Designing a nanobody against a RelE/ParE family toxin

The target, a type II toxin-antitoxin system RelE/ParE family toxin from Cytophagia, presents a largely helical surface where hydrophobic side chains lie among charged ones. A binder has to cover the former without stranding the latter away from water or a polar partner. All structures and binding outcomes here are computed; nothing is measured experimentally.

Target sequence: MNYKIELHPESVIDLEQAFEWYEFKKKGLGKALVLEFDKSLERIRLYPQHYQVIDFGLQAVLLKKFPYKVIFKLLDSKIVVLAIFHQKRNPKRLKRRL

Starting nanobody, 118 residues: QVQLVQSGGGLVQAGGSLRLSCAASVRGRVILIMGWYRQAPGKQRELVADITGGGITNYADSGKGRFTISRDNAKNTVYLQMNRLKPEDTAVYYCHALVIGYGAAEAWGQGTQVTVSS

Numbering runs sequentially along each chain rather than by an antibody scheme. Mutations are always in the nanobody, and each variant is made from and compared with the working design, the best so far.

1. Ile31Val leaves computed binding about the same. Neither side chain at this CDR1 position holds a steady target contact. Elsewhere, binder Ile100 gains packing while Ala104 loses its hold on target Asp38. The starting sequence remains the working design.

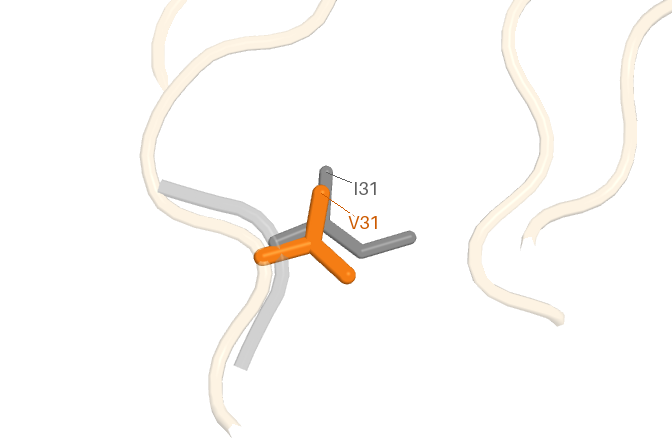
Ile31Val, with no target residue near enough to draw; close-ups show old side chains in gray, new ones in orange and target residues in blue. In every panel, a dashed line is a polar contact in that particular model; the text follows the consensus of the predictions, so the two can differ.

2. Thr52Lys, Gly54Asn, Ile100Lys and Glu106Trp together sharply decrease predicted affinity. No reliable binding arrangement emerges. Previously, the two CDR2 residues met target Glu16, while in CDR3 Ile100 touched target Leu7 and Glu106 paired with target Lys31. Charging a hydrophobic contact and removing a salt bridge could both be costly, but their effects cannot be separated.

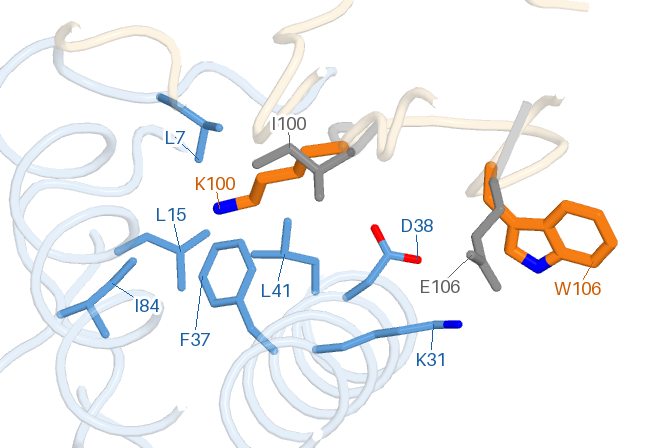
Glu106Trp and Ile100Lys overlaid on the earlier pose, near target Leu7, Leu15, Lys31 and Phe37.

3. Leu32Tyr is predicted to be harmful. This CDR1 leucine rests against target Leu15, Glu16 and Val34. Tyrosine meets Val34, Phe37 and Asp38 in a different pose, hydrogen bonding to Asp38. The larger ring may not fit the original seat, and the new bond apparently does not compensate.

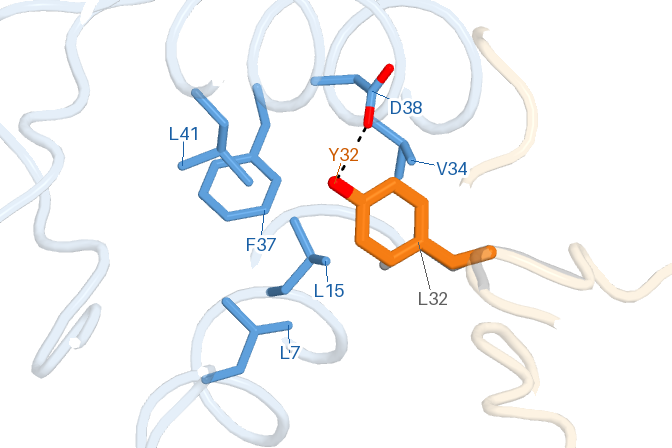
Leu32Tyr, with the old binder overlaid on the new pose, near target Leu15, Val34, Phe37 and Asp38.

4. Ala104Ser has a neutral predicted effect. The CDR3 alanine lies against target Asp38 and hydrogen bonds to it through the backbone, whereas serine only grazes it. New packing by binder Ile100 and Ala105 may offset the loss. The mutation is not kept.

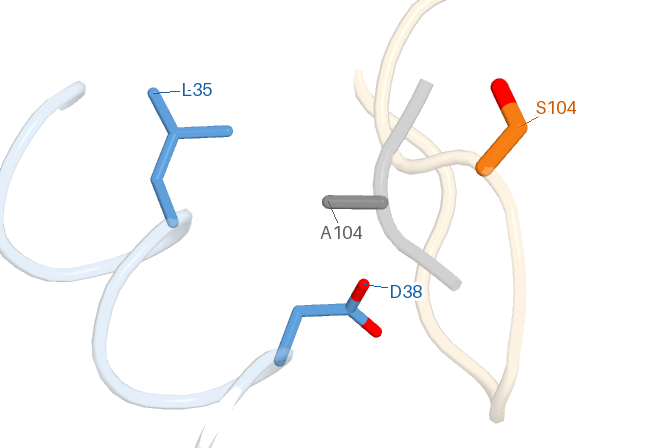
Ala104Ser beside target Leu35 and Asp38.

5. With Leu98Ser, computed binding goes down steeply. Leucine in CDR3 spans target Phe19 and Val34, and with serine the complex cannot be modelled with confidence. A small polar side chain probably leaves this hydrophobic patch uncovered.

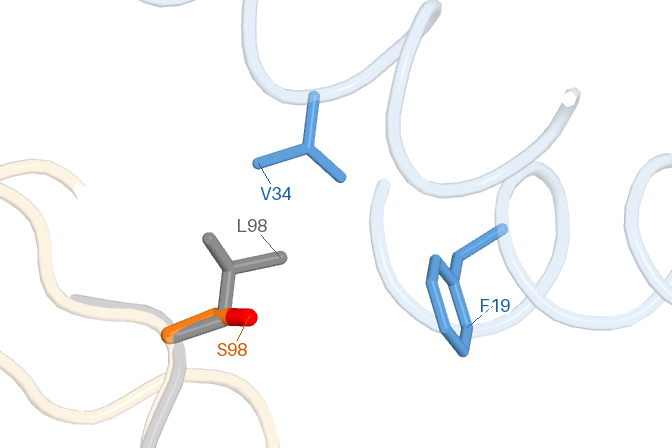
Leu98Ser overlaid on the earlier pose, with target Phe19 and Val34.

6. Asp50Leu is expected to reduce affinity. The CDR2 aspartate sits near target Glu20, so removing it might seem to relieve repulsion. However, leucine finds no steady partner and the pose shifts, costing binder Leu32 its contact with target Glu16 and Thr52 its contacts with Glu16 and Glu20.

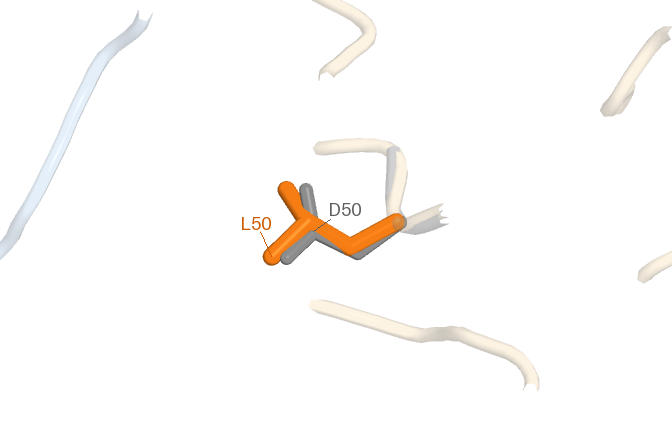
Asp50Leu, with the old binder overlaid on the new pose and no target residue within drawing range.

7. Gly101Ser increases predicted affinity. Glycine hardly reaches target Asp38, but serine forms a backbone hydrogen bond to it, as does neighboring Tyr102. Binder Tyr102 and Ile100 also gain packing on target Leu41 and Phe37, respectively. Serine, being less flexible, may steady CDR3. This becomes the working design.

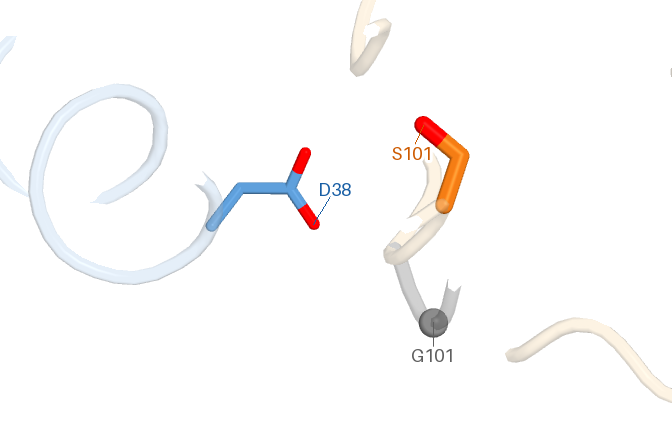
Gly101Ser beside target Asp38.

8. For Thr52His, Val99Arg, Ser101Met and Gly103Pro together, the predicted effect is strongly negative. No dependable pose remains. Thr52 had touched target Glu16, Phe19 and Glu20, Val99 had brushed target Asp38, and Ser101 and Gly103 had bonded to Asp38 through their backbones. Proline cannot donate such a bond, which is one possible cause among several.

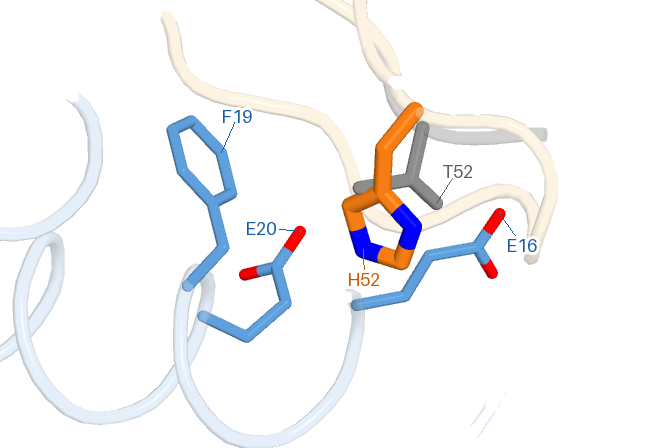
Thr52His overlaid on the earlier pose, with target Glu16, Phe19 and Glu20.

9. Thr52Asn is predicted to be helpful. Asparagine keeps threonine's contact with target Glu16, gives up Phe19, and hydrogen bonds to Glu20, as binder Asn58 now does too. Amide donors plausibly suit this acidic stretch of helix. The mutation joins Ser101 in the working design.

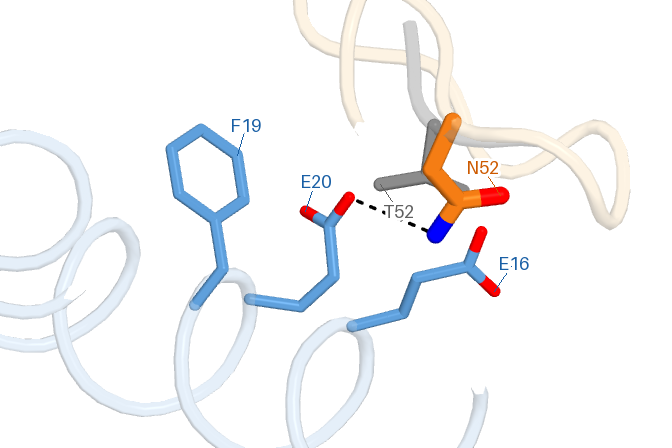
Thr52Asn among target Glu16, Phe19 and Glu20.

10. Tyr102Arg is expected to reduce affinity greatly. The CDR3 tyrosine lies on target Ile5 and Leu41 and makes a backbone hydrogen bond to Asp38. Arginine yields no trustworthy pose, perhaps because its positive charge is unwelcome near these hydrophobic residues and target Arg45.

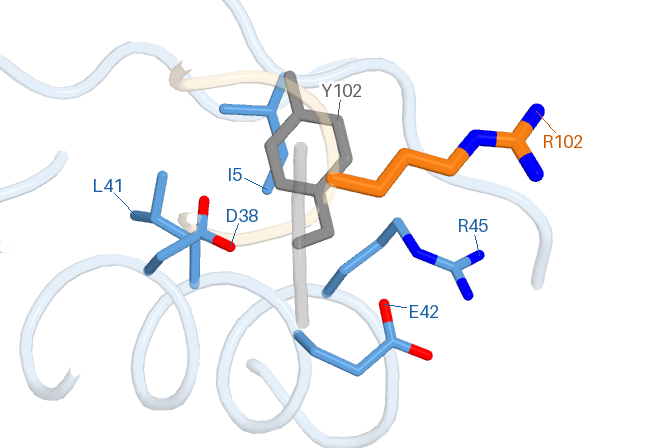
Tyr102Arg overlaid on the earlier pose, near target Ile5, Asp38, Leu41 and Arg45.

11. Computed binding goes down with Tyr102His. Histidine keeps the same contacts with target Ile5, Leu41 and Asp38, so these do not explain the decline.

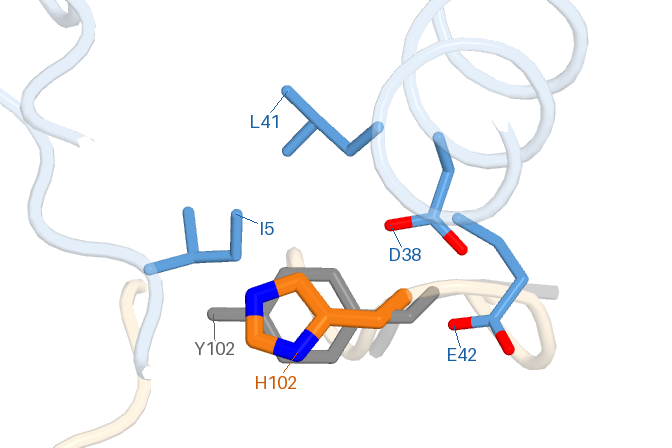
Tyr102His with target Ile5, Asp38, Leu41 and Glu42.

12. Ile33Leu, Gly53Arg, Tyr102Glu and Ala105Gln together increase predicted affinity. In a shifted pose, Leu33 stays on target Phe19, and Arg53 replaces glycine's backbone bond to target Glu16 with packing and a salt bridge. Glu102 only skims the region tyrosine covered, and Gln105 loses alanine's contact with target Asp38. Binder Asp50 now pairs with target Lys27, and Leu32 trades target Leu15 for Phe19. Better charge pairing may outweigh the lost packing, though no single mutation can be credited. All four enter the working design.

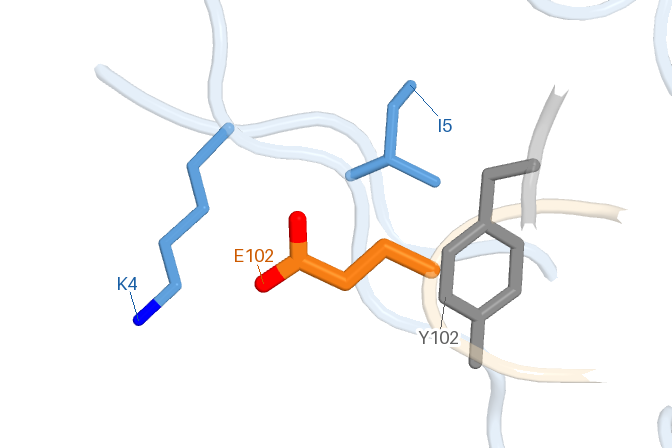
Tyr102Glu, with the old binder overlaid on the new pose, near target Lys4 and Ile5.

13. Asn58Met is predicted to be harmless but brings no gain. Both CDR2 side chains lie against target Lys27, suggesting that this contact does not need an amide. Asn58 stays.

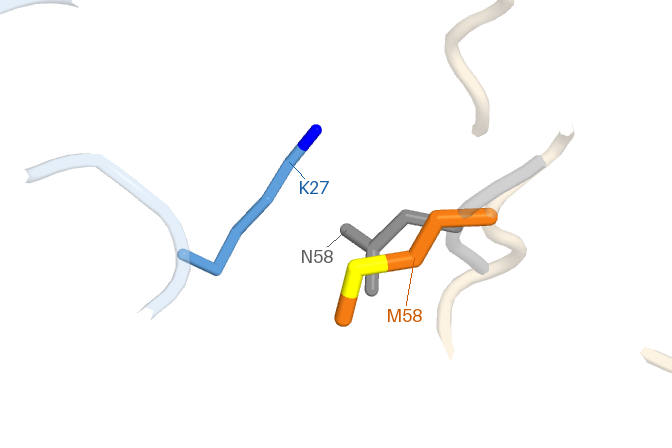
Asn58Met beside target Lys27.

14. Leu33Ile, Leu98Ile, Glu102Arg and Ala104Gly together are predicted to be very harmful. Ile33 still touches target Phe19, but Ile98 loses it, keeping only Lys31 and Val34. Arg102 has no steady partner, and Gly104 gives up packing on target Val34 and the backbone bond to Asp38. As the pose shifts, binder Leu32 also leaves target Glu16 and Val34. Thinner coverage of the hydrophobic center is a likely contributor.

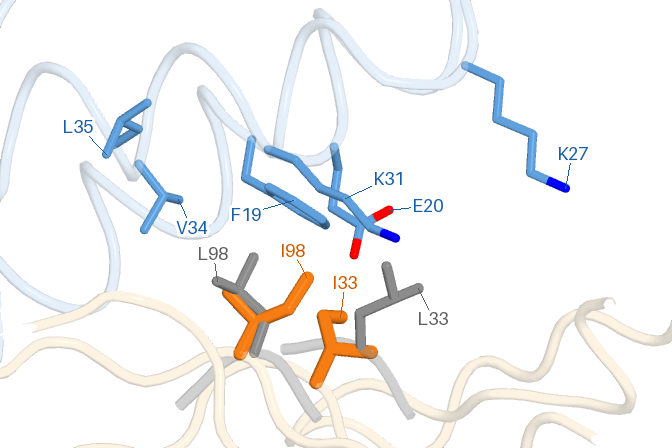
Leu98Ile and Leu33Ile near target Phe19, Lys31 and Val34.

15. Predicted affinity decreases with Asp50Arg, Arg53Met, Ser101Ile and Ala104Gly. Arg50 exchanges the salt bridge to target Lys27 for one to Glu20 and touches Phe19. Met53 holds target Glu16 only through its backbone. Ile101 gains target Ile5, Leu7 and a backbone bond to Asp38, while Gly104 loses Val34. The pose moves and binder Asn52 loses its hydrogen bond to target Glu20, so the new contacts seem not to repay the disruption.

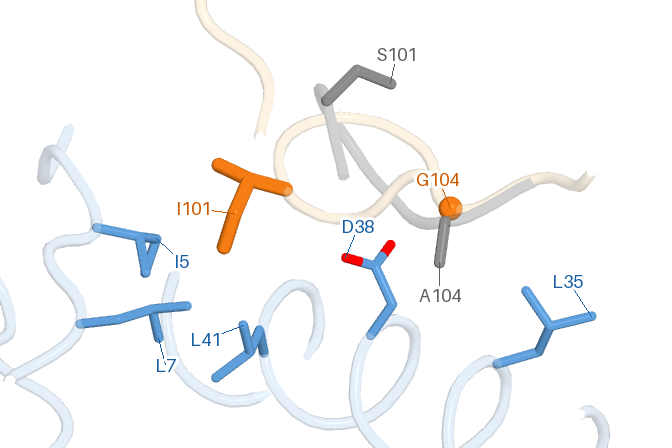
Ser101Ile and Ala104Gly, with the old binder overlaid on the new pose, near target Ile5, Leu7 and Asp38.

16. Leu32Asp, Arg53Lys, Leu98Tyr and Ile100Leu together send computed binding far down. The model finds no convincing arrangement. Leu32 and Leu98 had shared target Phe19 and Val34, Ile100 had covered target Val12 and Leu15, and Arg53 had paired with target Glu16. Asp32 would bring a like charge toward Glu16 and Tyr98 could crowd the center, but neither is tested alone.

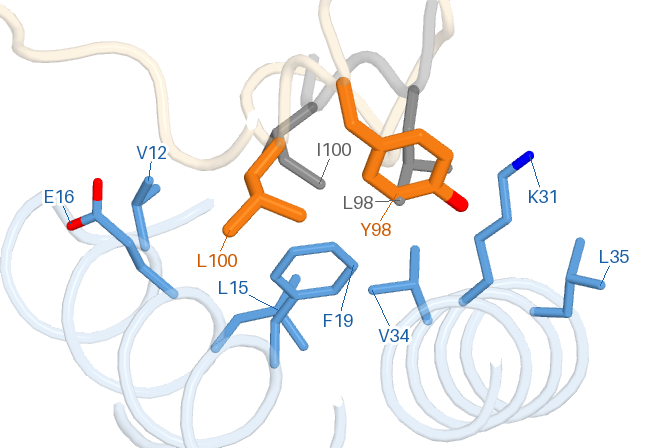
Leu98Tyr and Ile100Leu near target Val12, Leu15, Phe19 and Val34.

17. The predicted effect of Leu33Asp, Asp50Ser, Arg53Lys and Glu102Arg is negative. Asp33 still meets target Phe19, and Lys53 keeps the salt bridge to target Glu16 without arginine's packing. Ser50 loses target Lys27, while Arg102 hydrogen bonds to the backbone of target Ile5. The missing salt bridge and a charge against an aromatic ring may both contribute.

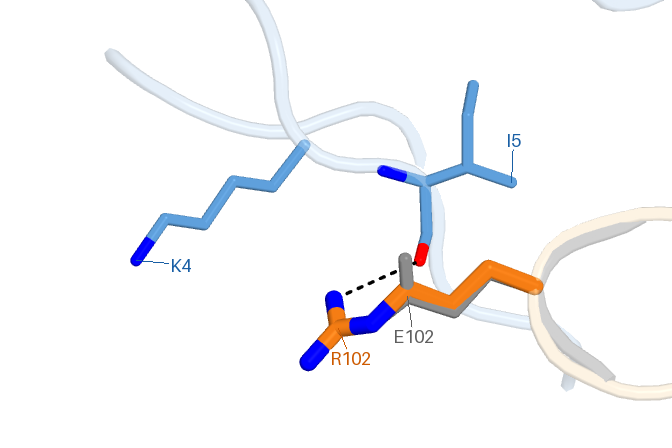
Glu102Arg beside target Lys4 and Ile5.

18. Gly103Arg leaves predicted affinity essentially unchanged. Where the CDR3 glycine only brushes the target, arginine packs against target Asp38 and forms a salt bridge. The cost of desolvating and ordering a long side chain may cancel that benefit. Gly103 stays.

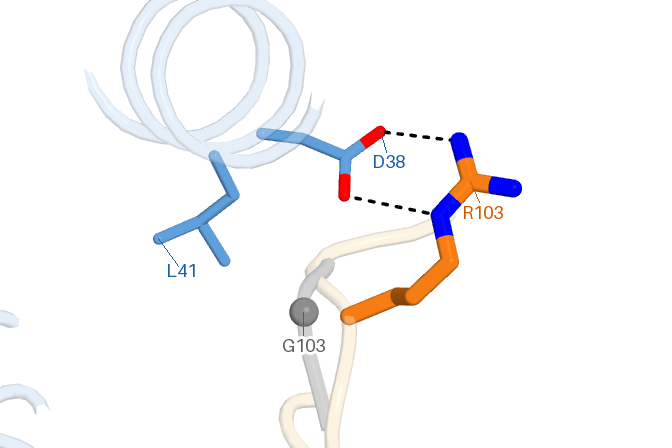
Gly103Arg with target Asp38 and Leu41.

19. Leu33Tyr is expected to reduce affinity severely. Both CDR1 side chains contact target Phe19, so the contacts offer no explanation. The ring may simply be too bulky for this position.

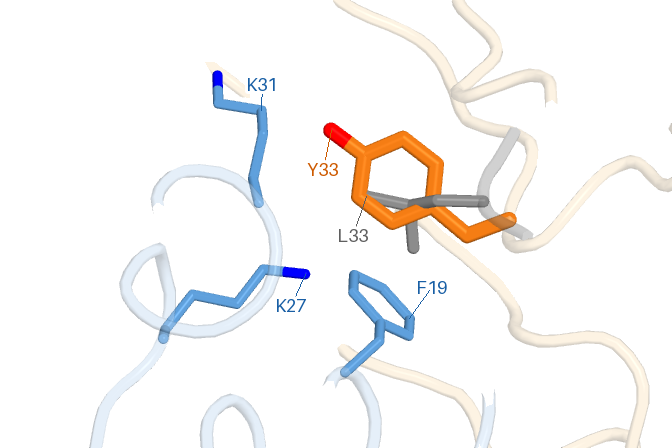
Leu33Tyr near target Phe19, Lys27 and Lys31.

The best design overall is variant 12, carrying Ile33Leu, Thr52Asn, Gly53Arg, Gly101Ser, Tyr102Glu and Ala105Gln. Its predicted binding is far better than that of the start, and its interface is modelled with confidence.

Final sequence: QVQLVQSGGGLVQAGGSLRLSCAASVRGRVILLMGWYRQAPGKQRELVADINRGGITNYADSGKGRFTISRDNAKNTVYLQMNRLKPEDTAVYYCHALVISEGAQEAWGQGTQVTVSS

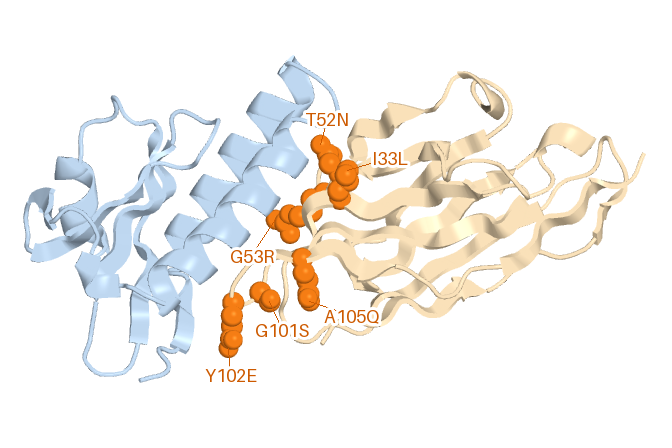
The final complex, with the target in pale blue, the binder in pale orange and side chains that differ from the start as orange spheres.

The predictions favor medium-sized aliphatic side chains over the target's hydrophobic center. Binder Leu32, Leu33 and Leu98 cover target Phe19, with Leu32, Leu98 and Ala104 on target Val34. Binder Ile100 covers target Val12 and Leu15, helped at Val12 by Val30.

Around that center, the favored design matches polar groups: binder Arg53 with target Glu16, Asn52 with Glu20, Asp50 with Lys27, Glu106 with Lys31, and the backbone of Ala104 with Asp38. Asn52 and Ser101 each improve computed binding on their own, although Ser101 ends up making little direct contact. The support for Arg53 comes only from combined mutations.

The predictions argue against tyrosine at binder positions 32 and 33, serine at 98, leucine at 50, and arginine or histidine at 102. An added hydrogen bond or salt bridge does not by itself ensure a predicted gain, and the favored changes keep the hydrophobic center covered.